# Fitting a minibinder to a surface of histidines, tyrosines and leucines

This site on UPF0306 protein PM1958 from Pasteurella multocida poses a mixed chemical problem. Its leucines and isoleucines offer oily surface to cover, but they lie among histidines, tyrosines and glutamines, whose polar groups need hydrogen-bond partners once water is displaced.

Target sequence: MHKRVVDFIKKQYLFTLACTENNLPWANAFYYVFDEKENRLIYITGDQTHHAKVLRNNSRVAGTIFVPTKFVPSLQGVQFTGRSSQLFSTQAEQARALYKTEYSHHLIDQLTVWQVELEYVRLVDNSLGLFSTIEWRKGQVVEETDHYA

Starting binder, 76 residues: SRREAVLERARGANVAEMKEIGLDLLSELLDLVPPDDVDDVLMRAHIVERPNNREELVEMIRGIAEDVEAAEAANQ

Computed backbone of the complex, before any changes:
């Protein structure tokens, strides 16, 4: 994943996550931590929430991470798609530990740990020029076009 | 009342202690709300963790204590 995309996602902390059931969309905001090694977003939620029930039947998600601004030339954000699922056992405890590197409150231990496995990411950054975008797809082969000199 | 006692304790506390008071109340609230309200409680926990302003924290703690009292009443 291009360093500018990684750096943007690591600086932010809140995403909107959209799920669907029978063509009916539902969306929530979650505080997240980015796991760069696994190209995933980690979040905490209740396992009996509406979105948790939807996600057990359809793991496909889309979402956004945008910096709020009224000044369009400064607009920055990520659009993404992927799959969201609950983690269990060792995988849950590893993800919860990663989440605790950014958030320390004890409610983290009282709720369930979930991930978004990223499949597509598109950074929009108007400060780099109008129509400036950087994309990443899961399974993309590493090429020299994405290096930082 | 519980709210009044919690607020008096918060006003005498440092910022870290005030955050702990708010998070303890949110942990209580988490056990009282319907399943679909759990994420709102979690969101409030993230918000309480962030400010360094005592006046903001006191107002947040007051609101949480009110919600705990209301949720306790609703569950009776």
């Amino acid at each position: 994943m291009h360093k500018r995309v990684v750096d943007f996602i690591k600086k932010q902390y809140l995403f909107t996550l959209a799920c669907t059931e029978n063509n009916l969309p539902w969306a929530n905001a979650f505080y997240y931590v980015f796991d760069e090694k696994e190209n995933r977003l980690i979040y905490i939620t209740g396992d009996q929430t509406h979105h948790a029930k939807v996600l057990r039947n359809n793991s496909r998600v889309a979402g956004t991470i945008f910096v709020p601004t009224k000044f369009v030339p400064s607009l920055q954000g990520v659009q993404f798609t992927g799959r969201s699922s609950q983690l269990f056992s060792t995988q849950a405890e590893q993800a919860r530990a990663l989440y605790k590197t950014e958030y320390s409150h004890h409610l983290i231990d009282q709720l369930t740990v979930w991930q978004v496995e990223l499949e597509y990411v598109r950074l929009v950054d108007n400060s780099l020029g109008l129509f400036s975008t950087i994309e990443w797809r899961k399974g993309q082969v590493v090429e020299e076009t994405d290096h930082y000199a | 009342s519980r709210r009044e006692a919690v607020l008096e304790r918060a006003r005498g506390a440092n910022v870290a202690e005030m955050k702990e008071i708010g998070l303890d109340l949110l942990s209580e609230l988490l056990d009282l709300v319907p399943p679909d309200d759990v994420d709102d409680v979690l969101m409030r926990a993230h918000i309480v963790e962030r400010p360094n302003n005592r006046e903001e924290l006191v107002e947040m703690i007051r609101g949480i204590a009110e919600d705990v009292e209301a949720a306790e009443a609703a569950n009776q």

All structures and binding outcomes here are computed, not measured. The binder meets the target through its second and third helices. Each step edits the baseline, meaning the best binder so far.

## Step 1: Met43Tyr, His46Arg, Arg50Trp

On binder helix 3, Met43 rests against target Leu14, Ala29 and Tyr31. Binder His46 sits among target Tyr31, Tyr99, Tyr103 and His105, while binder Arg50 grazes target Tyr13 and Tyr31. Would these edits mature affinity?

Prediction: No, they erode it severely.

No reliable bound arrangement emerges. Three bulkier side chains may crowd the interface, but none can be blamed individually.

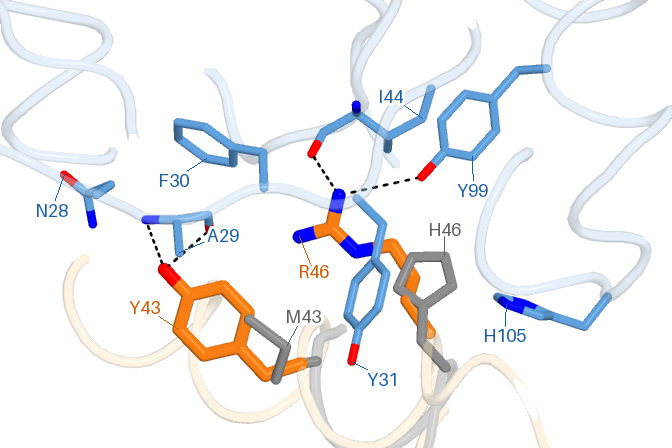
His46Arg and Met43Tyr (old side chains gray, new orange), with target residues including Tyr31, Tyr99 and His105 in blue. Each close-up shows one of several predicted models, with close polar atoms joined by dashes; only those that persist from model to model count as bonds in the text.

## Step 2: His46Leu

Besides packing among rings, binder His46 hydrogen-bonds to target Tyr99 and His105. Is complex formation favoured or disfavoured by leucine here?

Prediction: Disfavoured.

Leucine still touches target Tyr31 and Tyr103 but cannot make either bond. This pocket appears to reward polar partners as well as filling.

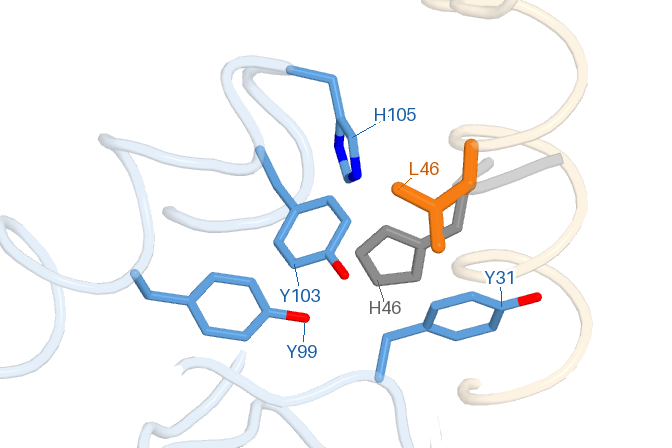
His46Leu among target Tyr31, Tyr99, Tyr103 and His105.

## Step 3: Ser27Asp, Leu42His

Ser27 on binder helix 2 hydrogen-bonds to target Gln110, and Leu42 on helix 3 lies against target Ile44 and Leu111. Would swapping both upgrade binding?

Prediction: No, it is a downgrade.

Asp27 keeps the bond. His42 keeps leucine's partners, reaches target Leu107 and bonds to target His105. Burying a polar ring in oily surroundings may cost more than that bond repays, though the aspartate could also contribute.

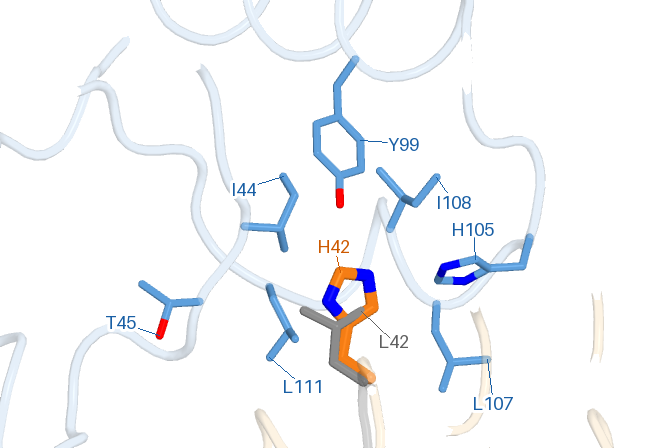
Leu42His with target Ile44, His105, Leu107 and Leu111.

## Step 4: Leu42His, Glu49Ser, Arg50Tyr

Along binder helix 3, Leu42 covers oily surface, Glu49 hydrogen-bonds to target Ser104 and the backbone of target His105, and Arg50 makes glancing contact. Would you expect these edits to help engagement?

Prediction: No, they should hinder it.

His42 again bonds to target His105, but binder His46 loses that partner. Ser49 hardly reaches the loop, and Tyr50 finds no lasting contact. A looser hold on this loop is a plausible cause.

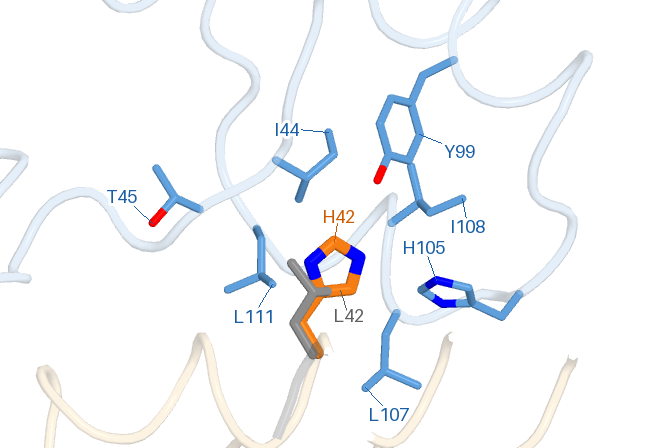
Leu42His beside target Ile44, His105 and Leu111.

## Step 5: Asp31Lys, Ala45Gly

Asp31 on binder helix 2 has no stable target partner, while Ala45 on helix 3 leans on target His105. Does this variant at least equal the baseline?

Prediction: Yes, and surpasses it. Both edits enter the baseline.

Lys31 brushes target Gln110, and Gly45 skims target His105 and Leu107. Binder Leu42 gains target Leu107, and binder His46 gains target Ile108. Removing a methyl group may let the helix settle closer, although the charge reversal could matter too.

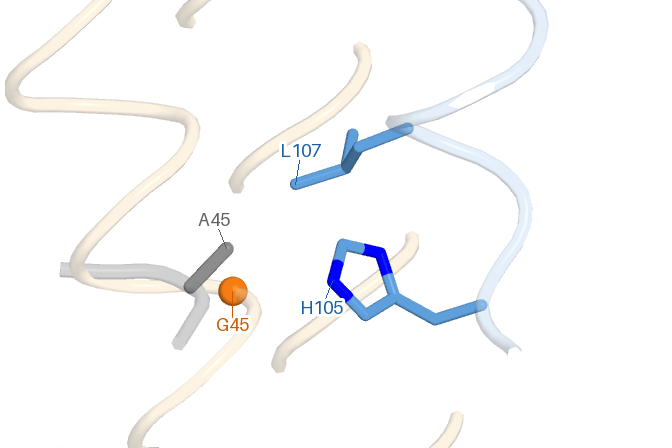
Ala45Gly facing target His105 and Leu107.

## Step 6: Leu23His, Pro35Ser

Leu23 on binder helix 2 touches target His105, and its backbone bonds to target His106. Pro35 on helix 3 rests on target Gln48. Is this pair affinity-maturing?

Prediction: No, it erodes affinity.

Both positions keep their partners, and Ser35 adds a bond to the target Gln48 backbone. However, the packing gained in step 5 disappears, perhaps because the helices shift.

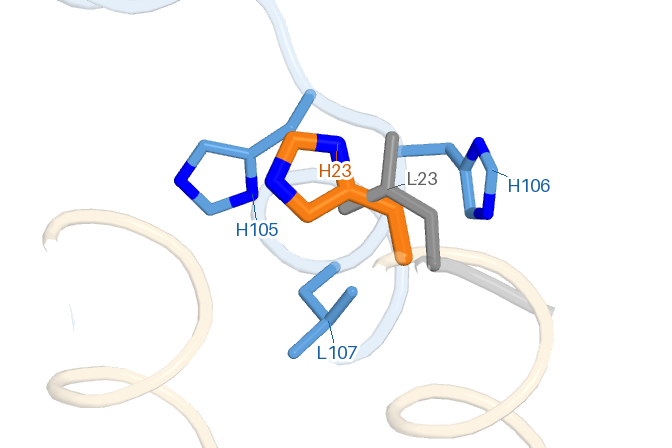
Leu23His near target His105, His106 and Leu107.

## Step 7: Leu23Ile

The side chain of binder Leu23 lies on target His105. Does its isomer favour or disfavour complex formation?

Prediction: Formation is slightly favoured. Ile23 is carried forward.

Isoleucine spreads across target His105, His106 and Leu107. Its backbone bond goes, but binder Asp24 now bonds to target His106. Branching nearer the backbone seems to fit this loop a little better.

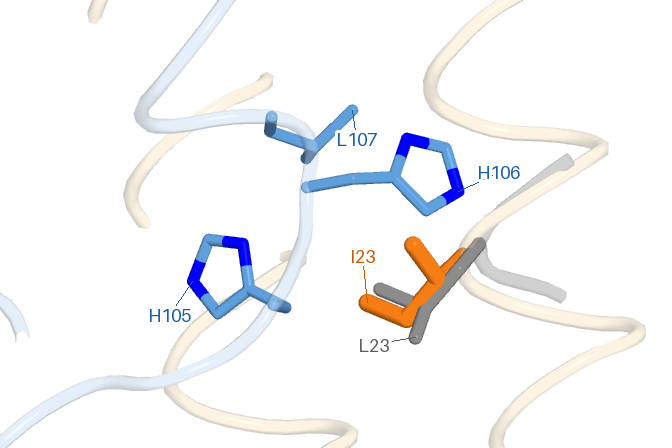
Leu23Ile with target His105, His106 and Leu107.

## Step 8: Leu25Ala, Pro51Asn, Glu66Asp

These residues lie in binder helix 2, a loop and helix 4 respectively, none in sustained contact with the target. Suppose someone swaps all three: is that an upgrade?

Prediction: Yes, an upgrade. All three join the baseline.

The replacements also stay off the target, yet binder Glu49 picks up hydrogen bonds to target Ser104 and His105. An indirect effect on the fold is possible, but the contacts do not establish the cause.

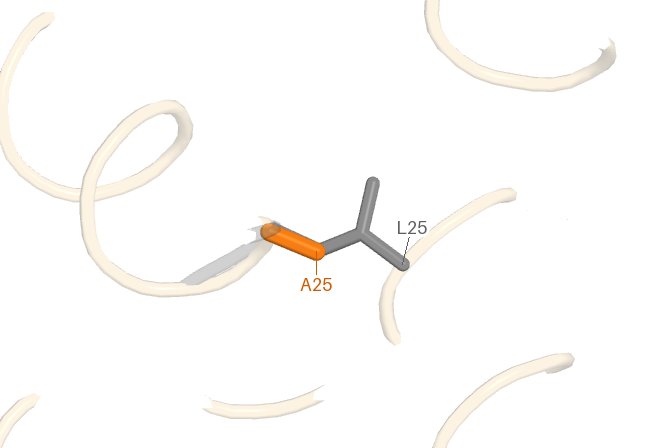
Leu25Ala, with no target residue close enough to draw.

## Step 9: Arg50His, Arg54Lys

Binder Arg50 just reaches target Tyr31, and Arg54 on binder helix 4 has no regular target partner. Should these edits help engagement?

Prediction: No, they should hinder it.

Neither new residue holds the target, and binder Met43 gains contact with target Ala29. The contacts leave the decline unexplained.

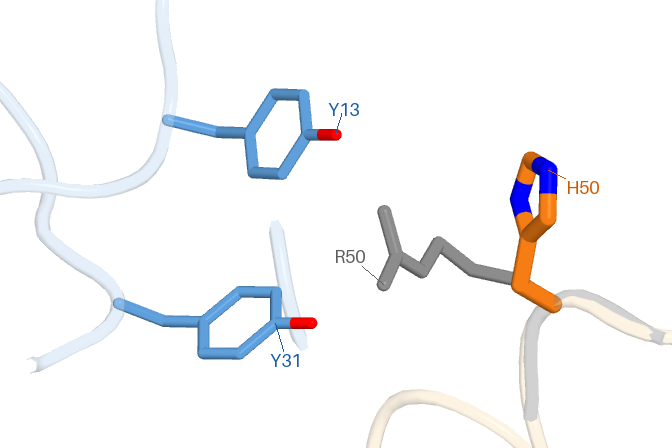
Arg50His near target Tyr13 and Tyr31.

## Step 10: Arg50His, Ala65Leu

Binder Arg50 skims target Tyr31, while Ala65 on binder helix 4 is outside the interface. If the baseline is the bar, does this pair clear it?

Prediction: Yes, it roughly matches it.

Here His50 lies against target Tyr103, and Leu65 stays off the target. The added ring contact seems to be worth little.

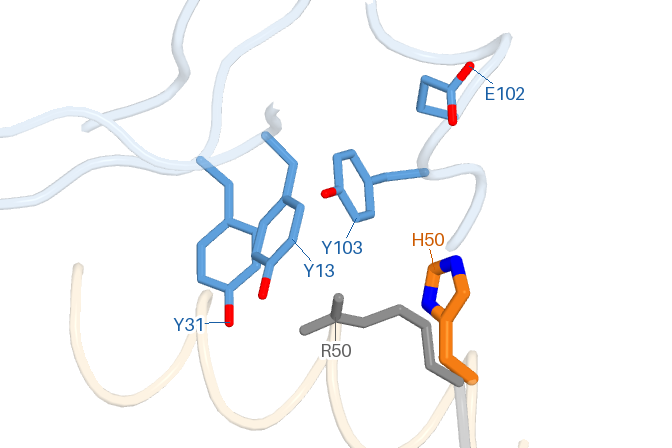
Arg50His with target Tyr13, Tyr31, Glu102 and Tyr103.

## Step 11: Ser27Thr

Binder Ser27 hydrogen-bonds to target Gln110. Would threonine, with its extra methyl group, mature affinity?

Prediction: No, affinity declines.

Thr27 bonds to and presses on target His106 instead, and binder Asp24 loses its bond to that histidine. The branch probably redirects the hydroxyl and disturbs the polar network.

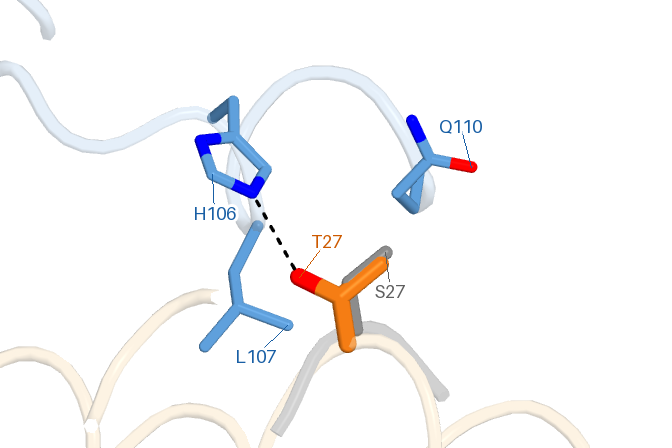
Ser27Thr beside target His106, Leu107 and Gln110.

## Step 12: Val41Phe, Gly45His

On binder helix 3, Val41 and Gly45 both graze target Leu107, and the glycine also skims target His105. Do rings here favour or disfavour the complex?

Prediction: It is strongly disfavoured.

The binder can no longer be placed with confidence. The likely trouble is lack of room against the target loop, for either ring or both.

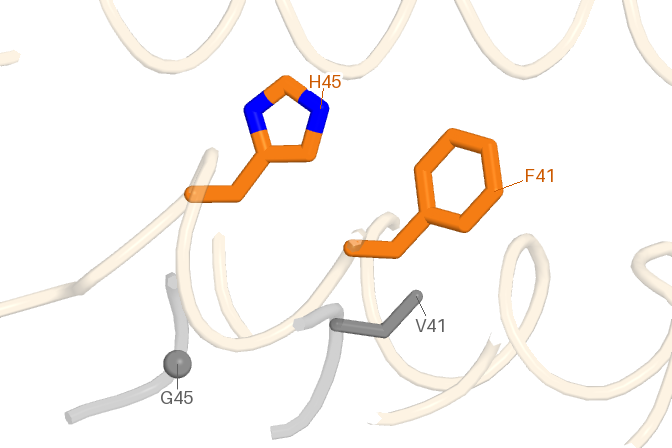
Gly45His and Val41Phe, with the old binder laid onto the new pose and no target residue near enough to draw.

## Step 13: Ala13Ser, Ile23Gly, Lys31Gln

Ala13 sits in a binder loop off the interface. Binder Ile23 covers target His105 and His106, and binder Lys31 brushes target Gln110. Would these swaps upgrade binding?

Prediction: No, they are a downgrade.

Gly23 offers only a backbone bond to target His106, and the other replacements make no lasting contact. Losing isoleucine's packing is a likely cause, though it is not isolated.

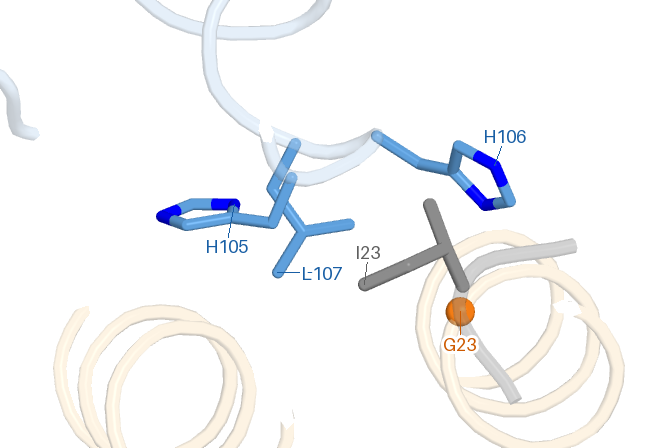
Ile23Gly facing target His105, His106 and Leu107.

## Step 14: Arg9Glu

Arg9 on binder helix 1 has no consistent target contact. Would you expect reversing its charge to help engagement?

Prediction: No, engagement seems unaffected.

Glu9 also stays clear of the target. Binder Glu49 loses its bonds to target Ser104 and His105 without evident cost, which cautions against crediting those bonds for step 8.

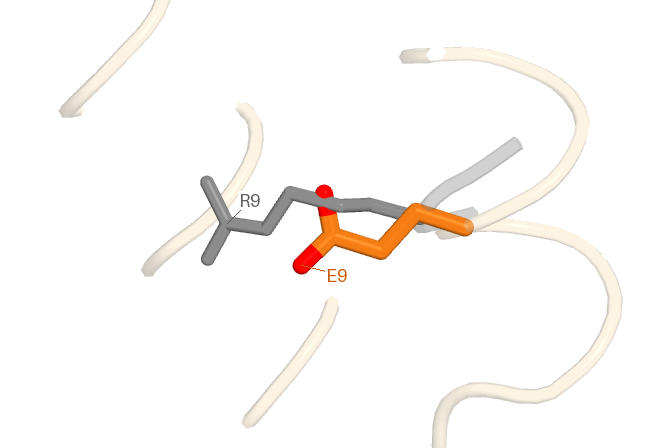
Arg9Glu, with no target residue within drawing range.

## Step 15: Ile23Asn, Pro35Asn, Asp36Leu

Binder Ile23 covers target His105 and His106. Early in binder helix 3, Pro35 meets target Gln48 and Asp36 bonds to the backbone of target His50. Is this variant at least as good as the baseline?

Prediction: No, it falls far short.

Asn23 touches and bonds to target His105, but positions 35 and 36 both let go, and binder Ser27 trades target Gln110 for His106. Disturbing two separate patches may explain the size of the drop.

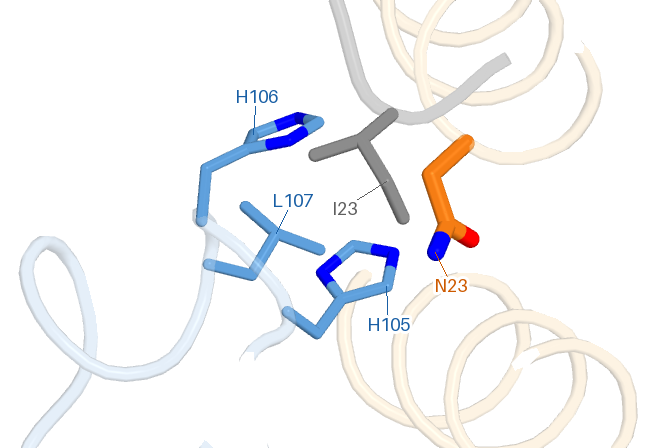
Ile23Asn with target His105, His106 and Leu107.

## Step 16: Pro35Leu, Gly45Phe, Glu49Leu

Binder Pro35 rests on target Gln48, binder Gly45 skims target His105 and Leu107, and binder Glu49 bonds to target Ser104 and His105. Would these oily replacements mature affinity?

Prediction: No, they erode it sharply.

No dependable pose results. As in step 12, a ring at binder position 45 may collide with the loop, though other edits accompany it both times.

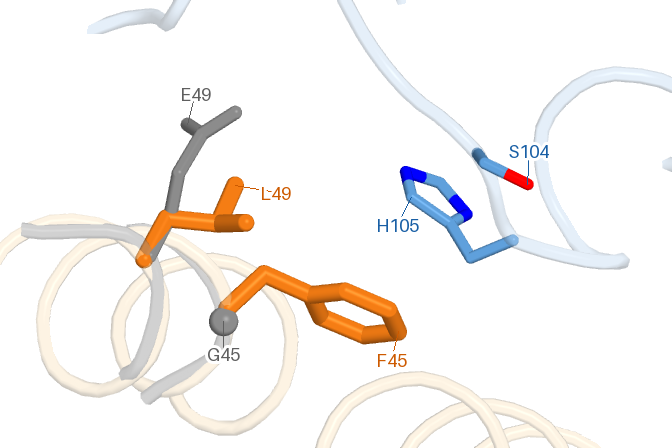
Glu49Leu and Gly45Phe near target Ser104 and His105, with the old binder laid onto the new pose.

## Step 17: Arg50His

Binder Arg50 lightly touches target Tyr31. Is complex formation favoured or disfavoured by this edit alone?

Prediction: Neither; formation is about the same, and the baseline keeps arginine.

His50 meets target Tyr103 and bonds to the backbone of target Glu102, with no apparent gain. This suggests that the decline in step 9 comes from Arg54Lys or from the combination.

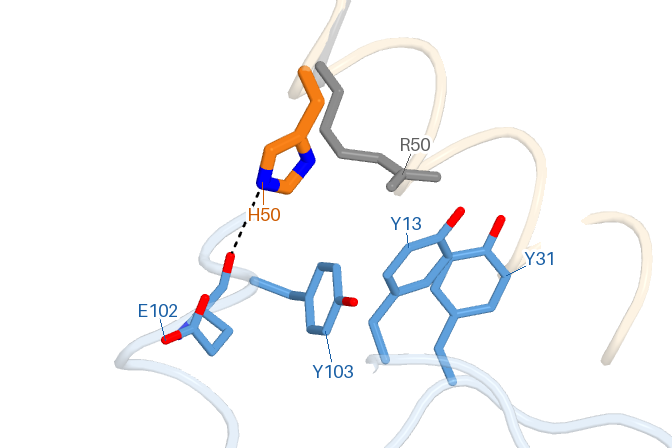
Arg50His among target Tyr13, Tyr31, Glu102 and Tyr103.

## What the target wants from a binder

The best design is the step 8 variant, carrying Leu23Ile, Leu25Ala, Asp31Lys, Ala45Gly, Pro51Asn and Glu66Asp. It is predicted to bind far better than the start, with a confidently modelled interface.

Final sequence: SRREAVLERARGANVAEMKEIGIDALSELLKLVPPDDVDDVLMRGHIVERNNNREELVEMIRGIADDVEAAEAANQ

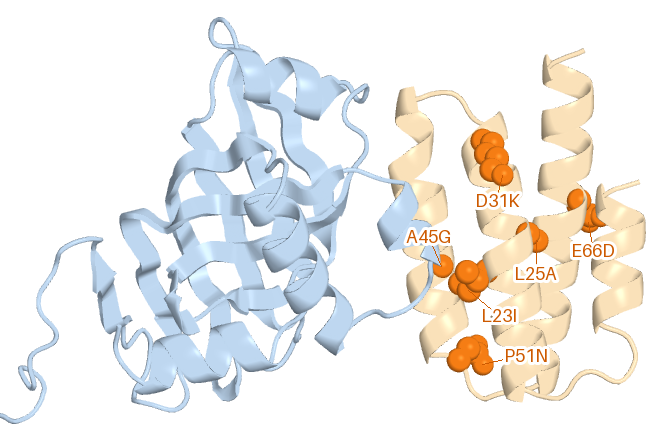
The final complex, target pale blue and binder pale orange, with side chains that differ from the start as orange spheres.

On binder helix 3, the predictions favour histidine at 46, packing among tyrosines while bonding to target Tyr99 and His105. They also lean toward leucine at 42, over target Ile44 and Leu111, and minimal bulk at 45, although that evidence comes from combined edits. The best design keeps binder Pro35 and Asp36 against target Gln48 and His50, with binder Glu49 at the helix's other end. Binder Val38 and Met43 add oily packing, and binder Asp39 bonds to target Thr45, but their individual worth is untested.

On binder helix 2, the predictions slightly favour isoleucine over leucine at 23, and favour serine over threonine at 27, facing target Gln110. Binder Asp24 bonds to target His106, while binder Leu26 and Leu30 cover target Leu107 and Leu111.

The predictions disfavour variants that put rings at binder position 45, replace His46, make position 42 polar, or give up the oily side chain at 23. Extra hydrogen bonds alone do not reliably improve predicted binding, and edits outside the interface can still change it.